# Substitutions in a minibinder against a GST C-terminal domain-containing protein

The target, a GST C-terminal domain-containing protein from Amorphochlora amoebiformis: MYRGPMDASLRADQLKSVKSYLDFLEHLLSDPKAPGADTPAADGPFCAGSKPSLGDLVAYPTFVFIDYMLPKKFGWKDVFETRPGLARWWDAMNHWEPASRVGDEVTEALISWDNDGRWERVGIEEQVKTSTNLQWSFD

The starting binder, 68 residues long: MSLRERIRRALRRMRGSPFGRFQRAVFRLFFKSHDPPSEEEERRVARRFERFAERLAELAAEEEEEES

The site is mostly helical. Binder helix 2 lies along a hydrophobic stretch that includes target Y21, L25, T62, F65 and I66. Helix 3 covers target P61, W96, V102 and V106, with the charged E105 and R118 nearby, while helix 1 touches target L54 and V58.

All structures and effects on binding described here come from computation, with no experiment behind them. Each variant is made from the incumbent, the best design so far, and compared with it.

## Variant 1: R to E at position 51

Binder R51, on helix 3, has no lasting contact with the target. With its charge reversed, the design ranks worse. E51 makes no lasting contact either, so the interface offers no direct explanation.

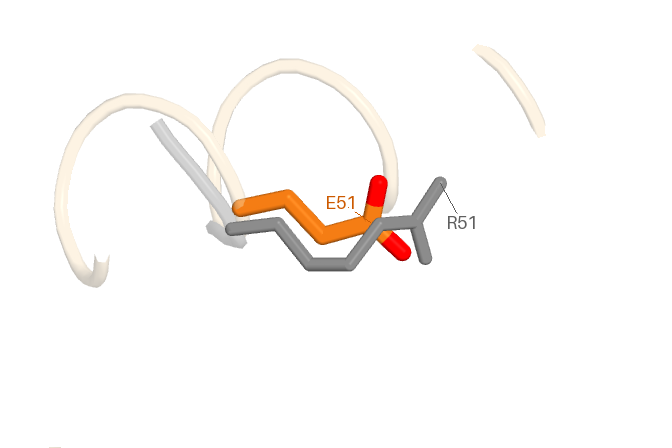
R to E at position 51, with no target residue near enough to draw; close-ups show old side chains gray, new ones orange and target residues blue. Throughout, dashed lines are the polar contacts of just the one model drawn; some don't hold up in repeat predictions, and the text doesn't count them.

## Variant 2: S to D at position 17, E to R at 41, A to V at 60

Binder S17 sits in a loop, clear of the target. On helix 3, E41 forms a salt bridge with target R118, and A60 rests against target W96.

This variant is expected to be a weaker binder. D17 stays clear and V60 keeps the same neighbor, but R41 puts a positive charge beside target R118. Repulsion is a plausible cause, though the substitutions are not tested separately.

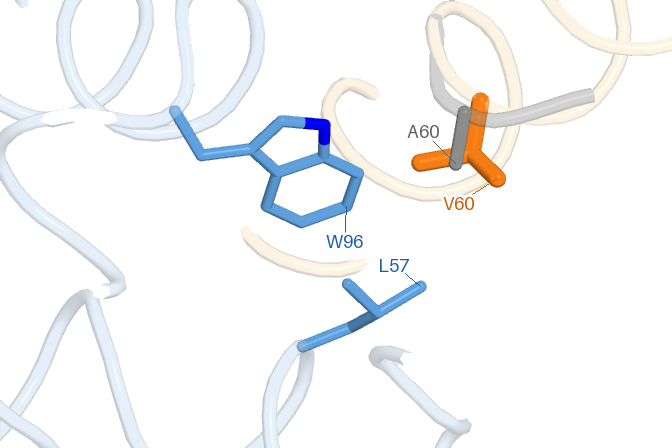
A to V at position 60, with target L57 and W96.

## Variant 3: R to E at position 48

On helix 3, binder R48 grazes target A109 and W113. The substitution ranks worse. E48 only brushes W113, and binder F31 loses its contact with that ring. A shorter, negative side chain may be a poorer neighbor for tryptophan.

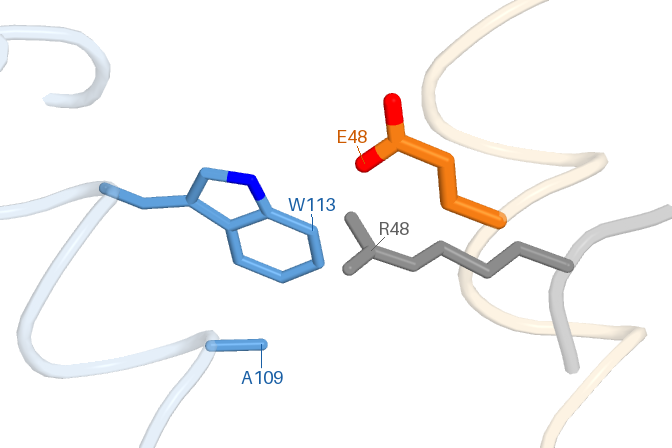
R to E at position 48, with target A109 and W113.

## Variant 4: M to H at position 14, F to W at 30, E to Y at 41, E to F at 63

Binder M14 touches target L54 and V58, and F30 nestles among target F65, M69, F74, W119 and I124. E41 pairs with target R118, while E63 hydrogen-bonds to target W96.

The combination ranks far worse. W30 adds target L70, but H14 lets go of L54, Y41 loses the salt bridge, and F63 trades its hydrogen bond for contact with target E97. The extra aromatic bulk apparently fails to repay the losses, though no single substitution can be blamed.

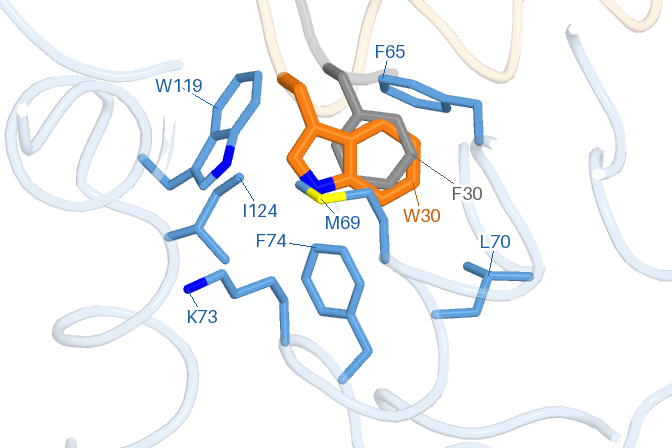
F to W at position 30, with target F65, M69, L70, F74, W119 and I124.

## Variant 5: F to L at position 22

Binder F22, on helix 2, occupies a pocket formed by target Y21, L22, L25, T62, F63 and I66. Leucine here is expected to give a stronger binder, and the variant becomes the incumbent.

The new side chain keeps most of those neighbors, giving up T62 and reaching target V18. Being smaller and more flexible, it may let the helix settle more comfortably while remaining hydrophobic.

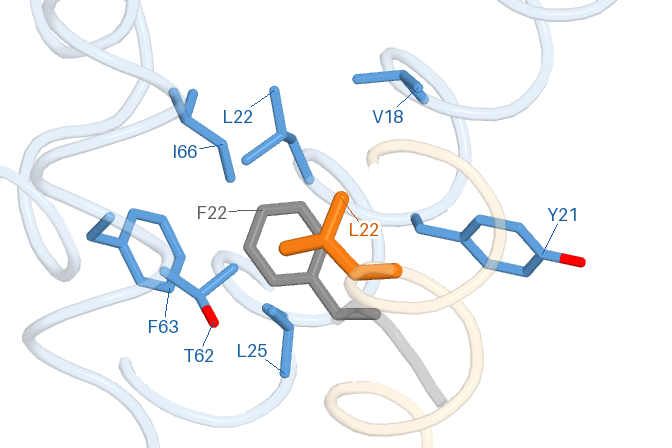
F to L at position 22, with target V18, Y21, L22, L25, T62, F63 and I66.

## Variant 6: Q to R at position 23, L to F at 29, K to P at 32, D to S at 35

On helix 2, binder Q23 hydrogen-bonds to target T62, and L29 touches target R11, L15 and F74. In the following loop, K32 meets target M6 and D35 forms a salt bridge with target R3.

The variant ranks better, and all four substitutions carry forward. F29 keeps the backbone hydrogen bond to R11 and extends to target W76 and I124, while P32 lies against target D7, L10 and R11. R23 and S35 give up the old polar bonds. Broader nonpolar contact and a stiffer loop may outweigh that cost, but the credit belongs to the group.

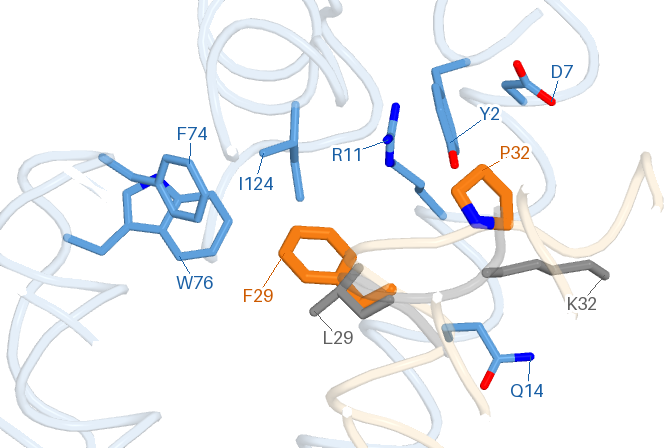
L to F at position 29 and K to P at 32, with target D7, R11, Q14, F74, W76 and I124.

## Variant 7: R to Y at position 21, A to S at 53, L to F at 56

Binder R21 leans on target Y21, and A53 skims target L57, V58 and P61. Binder L56 sits in a pocket of target L57, Y60, W96, P98, A99 and V102.

The ranking hardly moves, so the incumbent stays. The new tyrosine keeps the same partner, S53 hydrogen-bonds to the backbone of L57, and F56 also reaches target M93. The pocket seems to have room for a ring, with no net benefit in this combination.

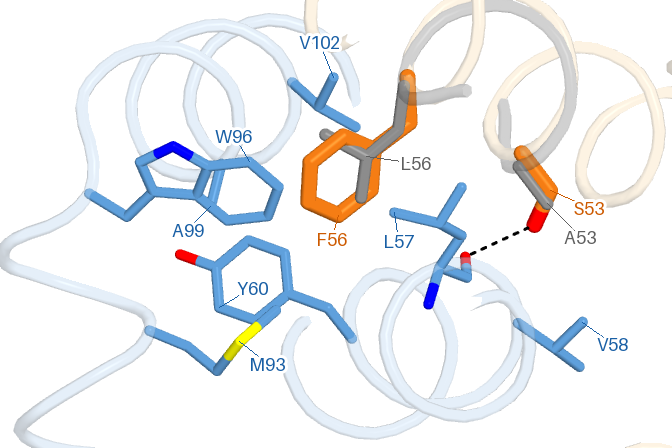
L to F at position 56 and A to S at 53, with target L57, V58, Y60, M93, W96 and V102.

## Variant 8: S to I at position 38, V to T at 45, A to Q at 53

All three lie on helix 3. Binder S38 has no stable partner, V45 touches target W113, and A53 only just reaches target L57, V58 and P61.

Expected to be a stronger binder, this variant takes over as incumbent. I38 meets target V122, and T45 adds a hydrogen bond to target R118 while keeping W113. Q53 lies against V58 and P61 and hydrogen-bonds to the V58 backbone. Each adds an interaction, so any or all could contribute.

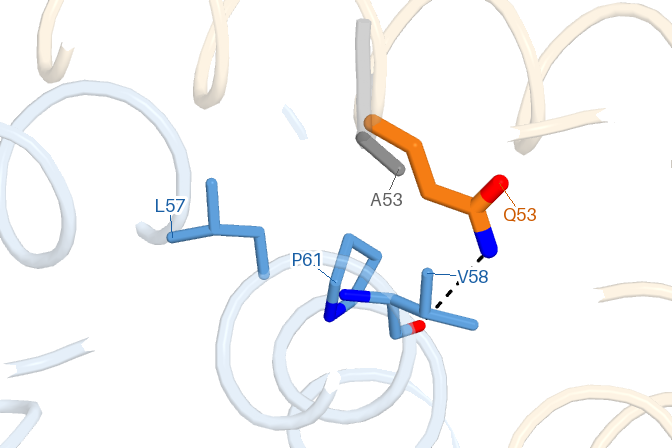
A to Q at position 53, with target L57, V58 and P61.

## Variant 9: E to I at position 63

Late in helix 3, binder E63 hydrogen-bonds to target W96. The variant ranks about the same and is not kept. I63 rests on target P98 instead, suggesting that the hydrogen bond is replaceable.

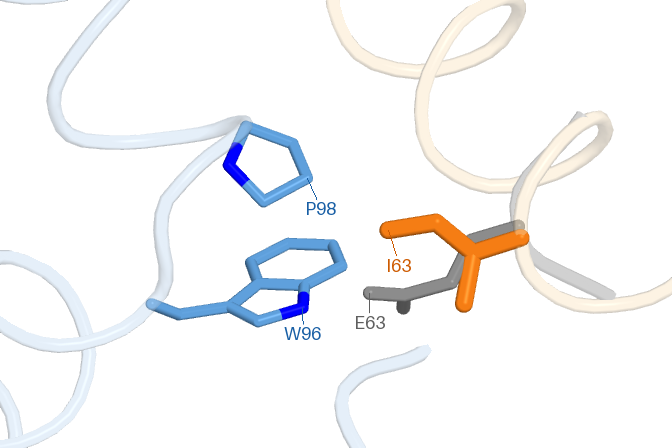
E to I at position 63, with target W96 and P98.

## Variant 10: E to P at position 67

Binder E67, next to the C-terminus, has only glancing contact with target K51. Proline leaves the ranking essentially unchanged, and the incumbent stands. P67 has no lasting contact, and any helix disruption this near the end probably matters little.

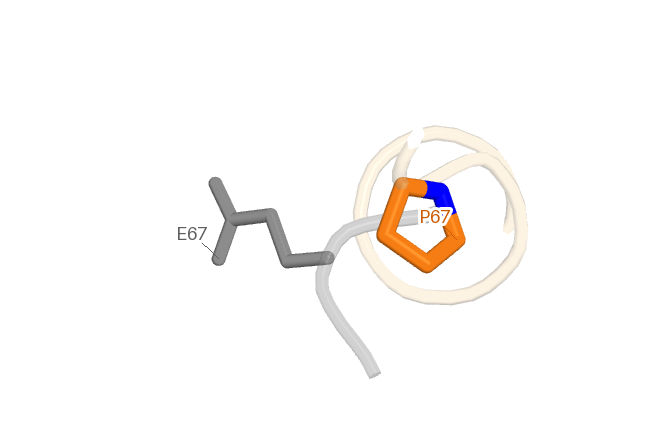
E to P at position 67, with the old binder laid onto the new pose and no target residue near enough to draw.

## Variant 11: P to F at position 18, I to M at 38, E to N at 41

Binder P18 begins helix 2 against target F24. I38 and E41 both touch target V122, and in this incumbent E41 forms salt bridges with target R118 and R121.

A much weaker binder is expected. F18 adds target Y21 and L25, and M38 keeps V122, but N41 retains only a backbone hydrogen bond to R118. Losing the charge pairing is a likely contributor, and removing the helix-starting proline may be another.

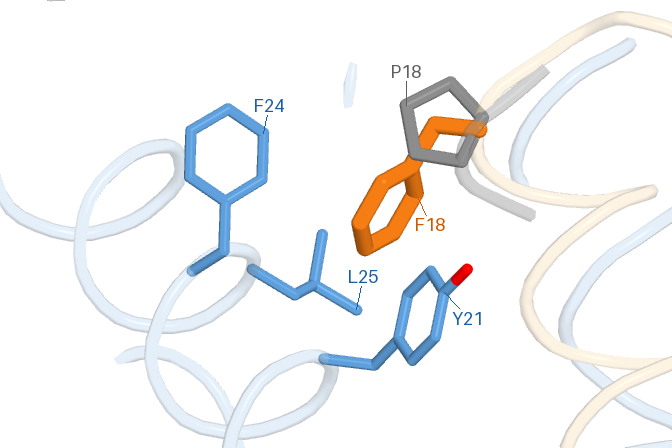
P to F at position 18, with target Y21, F24 and L25.

## Variant 12: A to L at position 10

Binder A10, on helix 1, touches target L54. With leucine, the design ranks level with the incumbent, which stays. The larger side chain finds no partner beyond L54, which may be why it brings no gain.

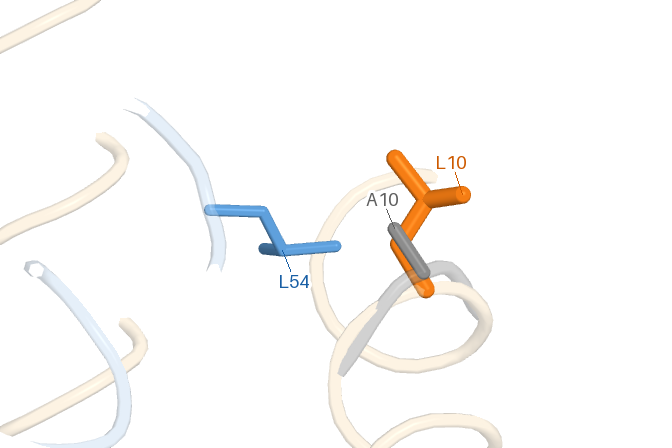
A to L at position 10, with target L54.

## Variant 13: F to I at position 19, F to A at 29, E to K at 63

Binder F19 contacts target L25, L28, C47, G55 and V58, while F29 now lies among target R11, Q14, L15, W136 and F138. E63 bonds to target W96.

Together these rank worse. I19 gains target A59 but loses L28, C47 and G55. A29 keeps its backbone bond to R11 yet cannot reach W136 or F138, and K63 touches target P98 instead of W96. Shrinking the two aromatic residues probably leaves hydrophobic surface uncovered.

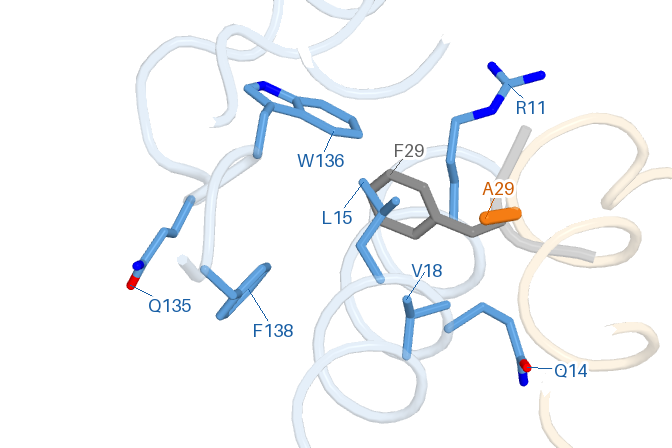
F to A at position 29, with target R11, Q14, L15, W136 and F138.

## Variant 14: A to E at position 25

Binder A25, in the middle of helix 2, sits against target V18 and Y21. This single substitution ranks far worse. E25 loses V18, and the contacts of nearby binder residues shift. The likely problem is a larger, charged group in a tight hydrophobic spot, where it is costly to strip away its water.

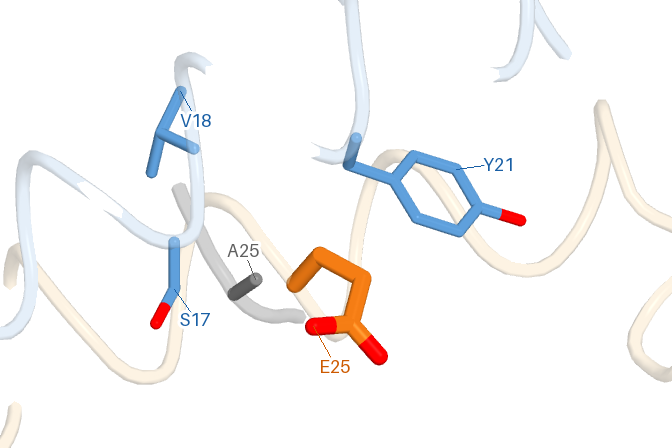
A to E at position 25, with target S17, V18 and Y21.

## Variant 15: F to L at position 30, E to L at 41, R to M at 48

Binder F30 contacts target F65, M69, L70 and I124. E41 pairs with target R118 and R121, and R48 lies on target W113.

The result is expected to be a far weaker binder. L30 keeps F65 and gains target W119 and a backbone bond to target R11, but loses M69, L70 and I124. L41 touches R118 without a salt bridge, while M48 keeps W113. A less filled pocket and lost charge pairing could both be responsible.

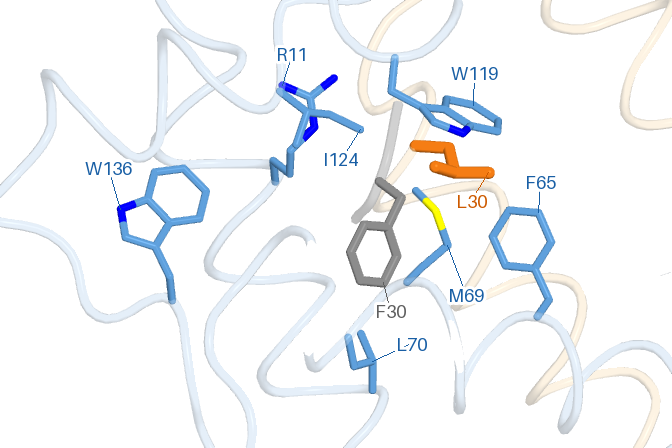
F to L at position 30, with target R11, F65, M69, L70, W119 and I124.

## Variant 16: F to Y at position 19, R to G at 21, L to F at 22

Binder F19 spans the patch around target L25 and V58, and R21 rests on target Y21. Binder L22 contacts target Y21, L22, T62 and F63.

No clear change in rank follows, and the incumbent remains. Y19 keeps most of its patch, G21 nearly loses contact, and F22 adds target L25 and I66. Leucine's earlier advantage may depend on context, or the other substitutions may mask it.

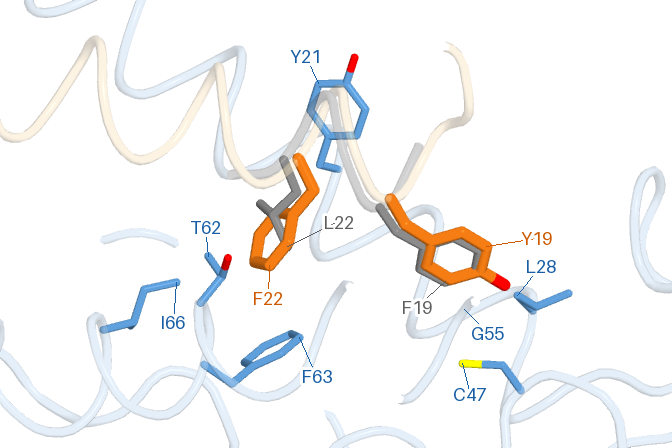
L to F at position 22 and F to Y at 19, with target Y21, L28, C47, G55, T62, F63 and I66.

## Variant 17: P to M at position 32, F to D at 52, Q to L at 53

Binder P32 now touches target I124 and Q127. F52 covers target P61, V102, E105, V106 and A109, and Q53 bonds to the backbone of target V58.

This variant ranks far worse. Its placement on the target is too uncertain for new contacts to be read. On chemical grounds D52 is the leading suspect, since it would put a negative charge on a largely hydrophobic patch beside E105.

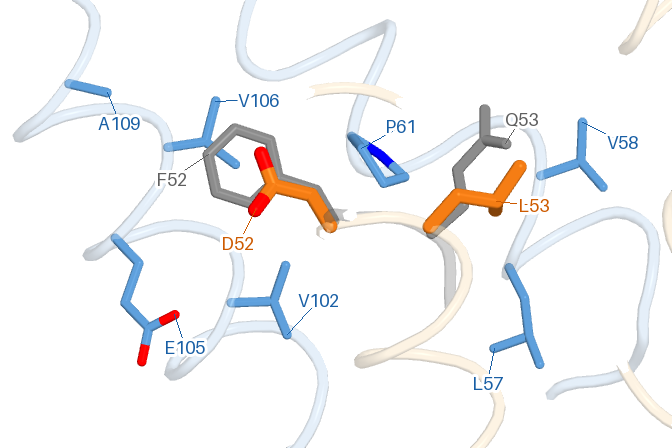
F to D at position 52 and Q to L at 53, in an uncertain pose, with target V58, P61, V102, E105 and V106.

## Variant 18: R to E at position 28, F to Y at 29, R to H at 44

Binder R28 brushes target R11 and Q14, beside F29 and its patch around target L15. Binder R44 sits near the similarly positive target R118.

The variant ranks on a par with the incumbent and is not adopted. E28 makes a backbone hydrogen bond to Q14, and Y29 swaps target W136 and F138 for W76. H44 touches target W113 and hydrogen-bonds to R118. These contacts look favorable but yield no net gain.

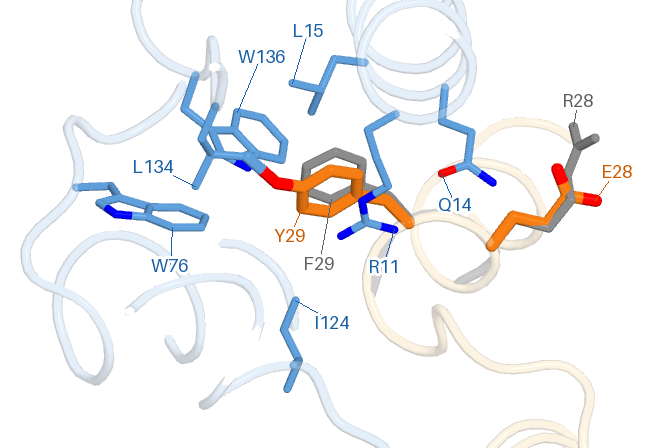
F to Y at position 29 and R to E at 28, with target R11, Q14, L15, W76 and W136.

## The final design

The best design is variant 8: MSLRERIRRALRRMRGSPFGRLRRAVFRFFFPSHSPPIEEEERRTARRFERFQERLAELAAEEEEEES

It carries L22, R23, F29, P32, S35, I38, T45 and Q53. It ranks far better than the start, and its interface is predicted with confidence.

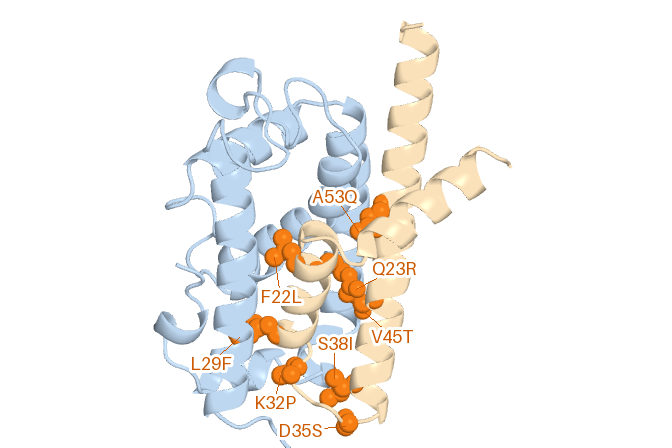
The final complex, with the target pale blue, the binder pale orange and side chains that differ from the start as orange spheres.

## What this target wants

The predictions favor a hydrophobic face on binder helix 2, with side chains sized to their pockets. That means aromatic residues at 19 and 29, leucine at 22 (though phenylalanine can be tolerated), a small alanine at 25 and phenylalanine at 30. On helix 3, F49, F52 and a large hydrophobic residue at 56 cover the surface around target P61, V102 and W96, although 49 is never varied.

Among polar residues, the predictions favor E41 facing target R118 and R121: every variant that replaces it ranks worse, though always with other substitutions present. I38, T45 and Q53 help as a set, as do R23, F29, P32 and S35. Single substitutions at 10, 63 and 67 make little difference.

The clearest thing to avoid is glutamate at 25, followed by glutamate at 48 or 51. Combined substitutions also argue against aspartate at 52 and against shrinking the rings at 19, 29 and 30.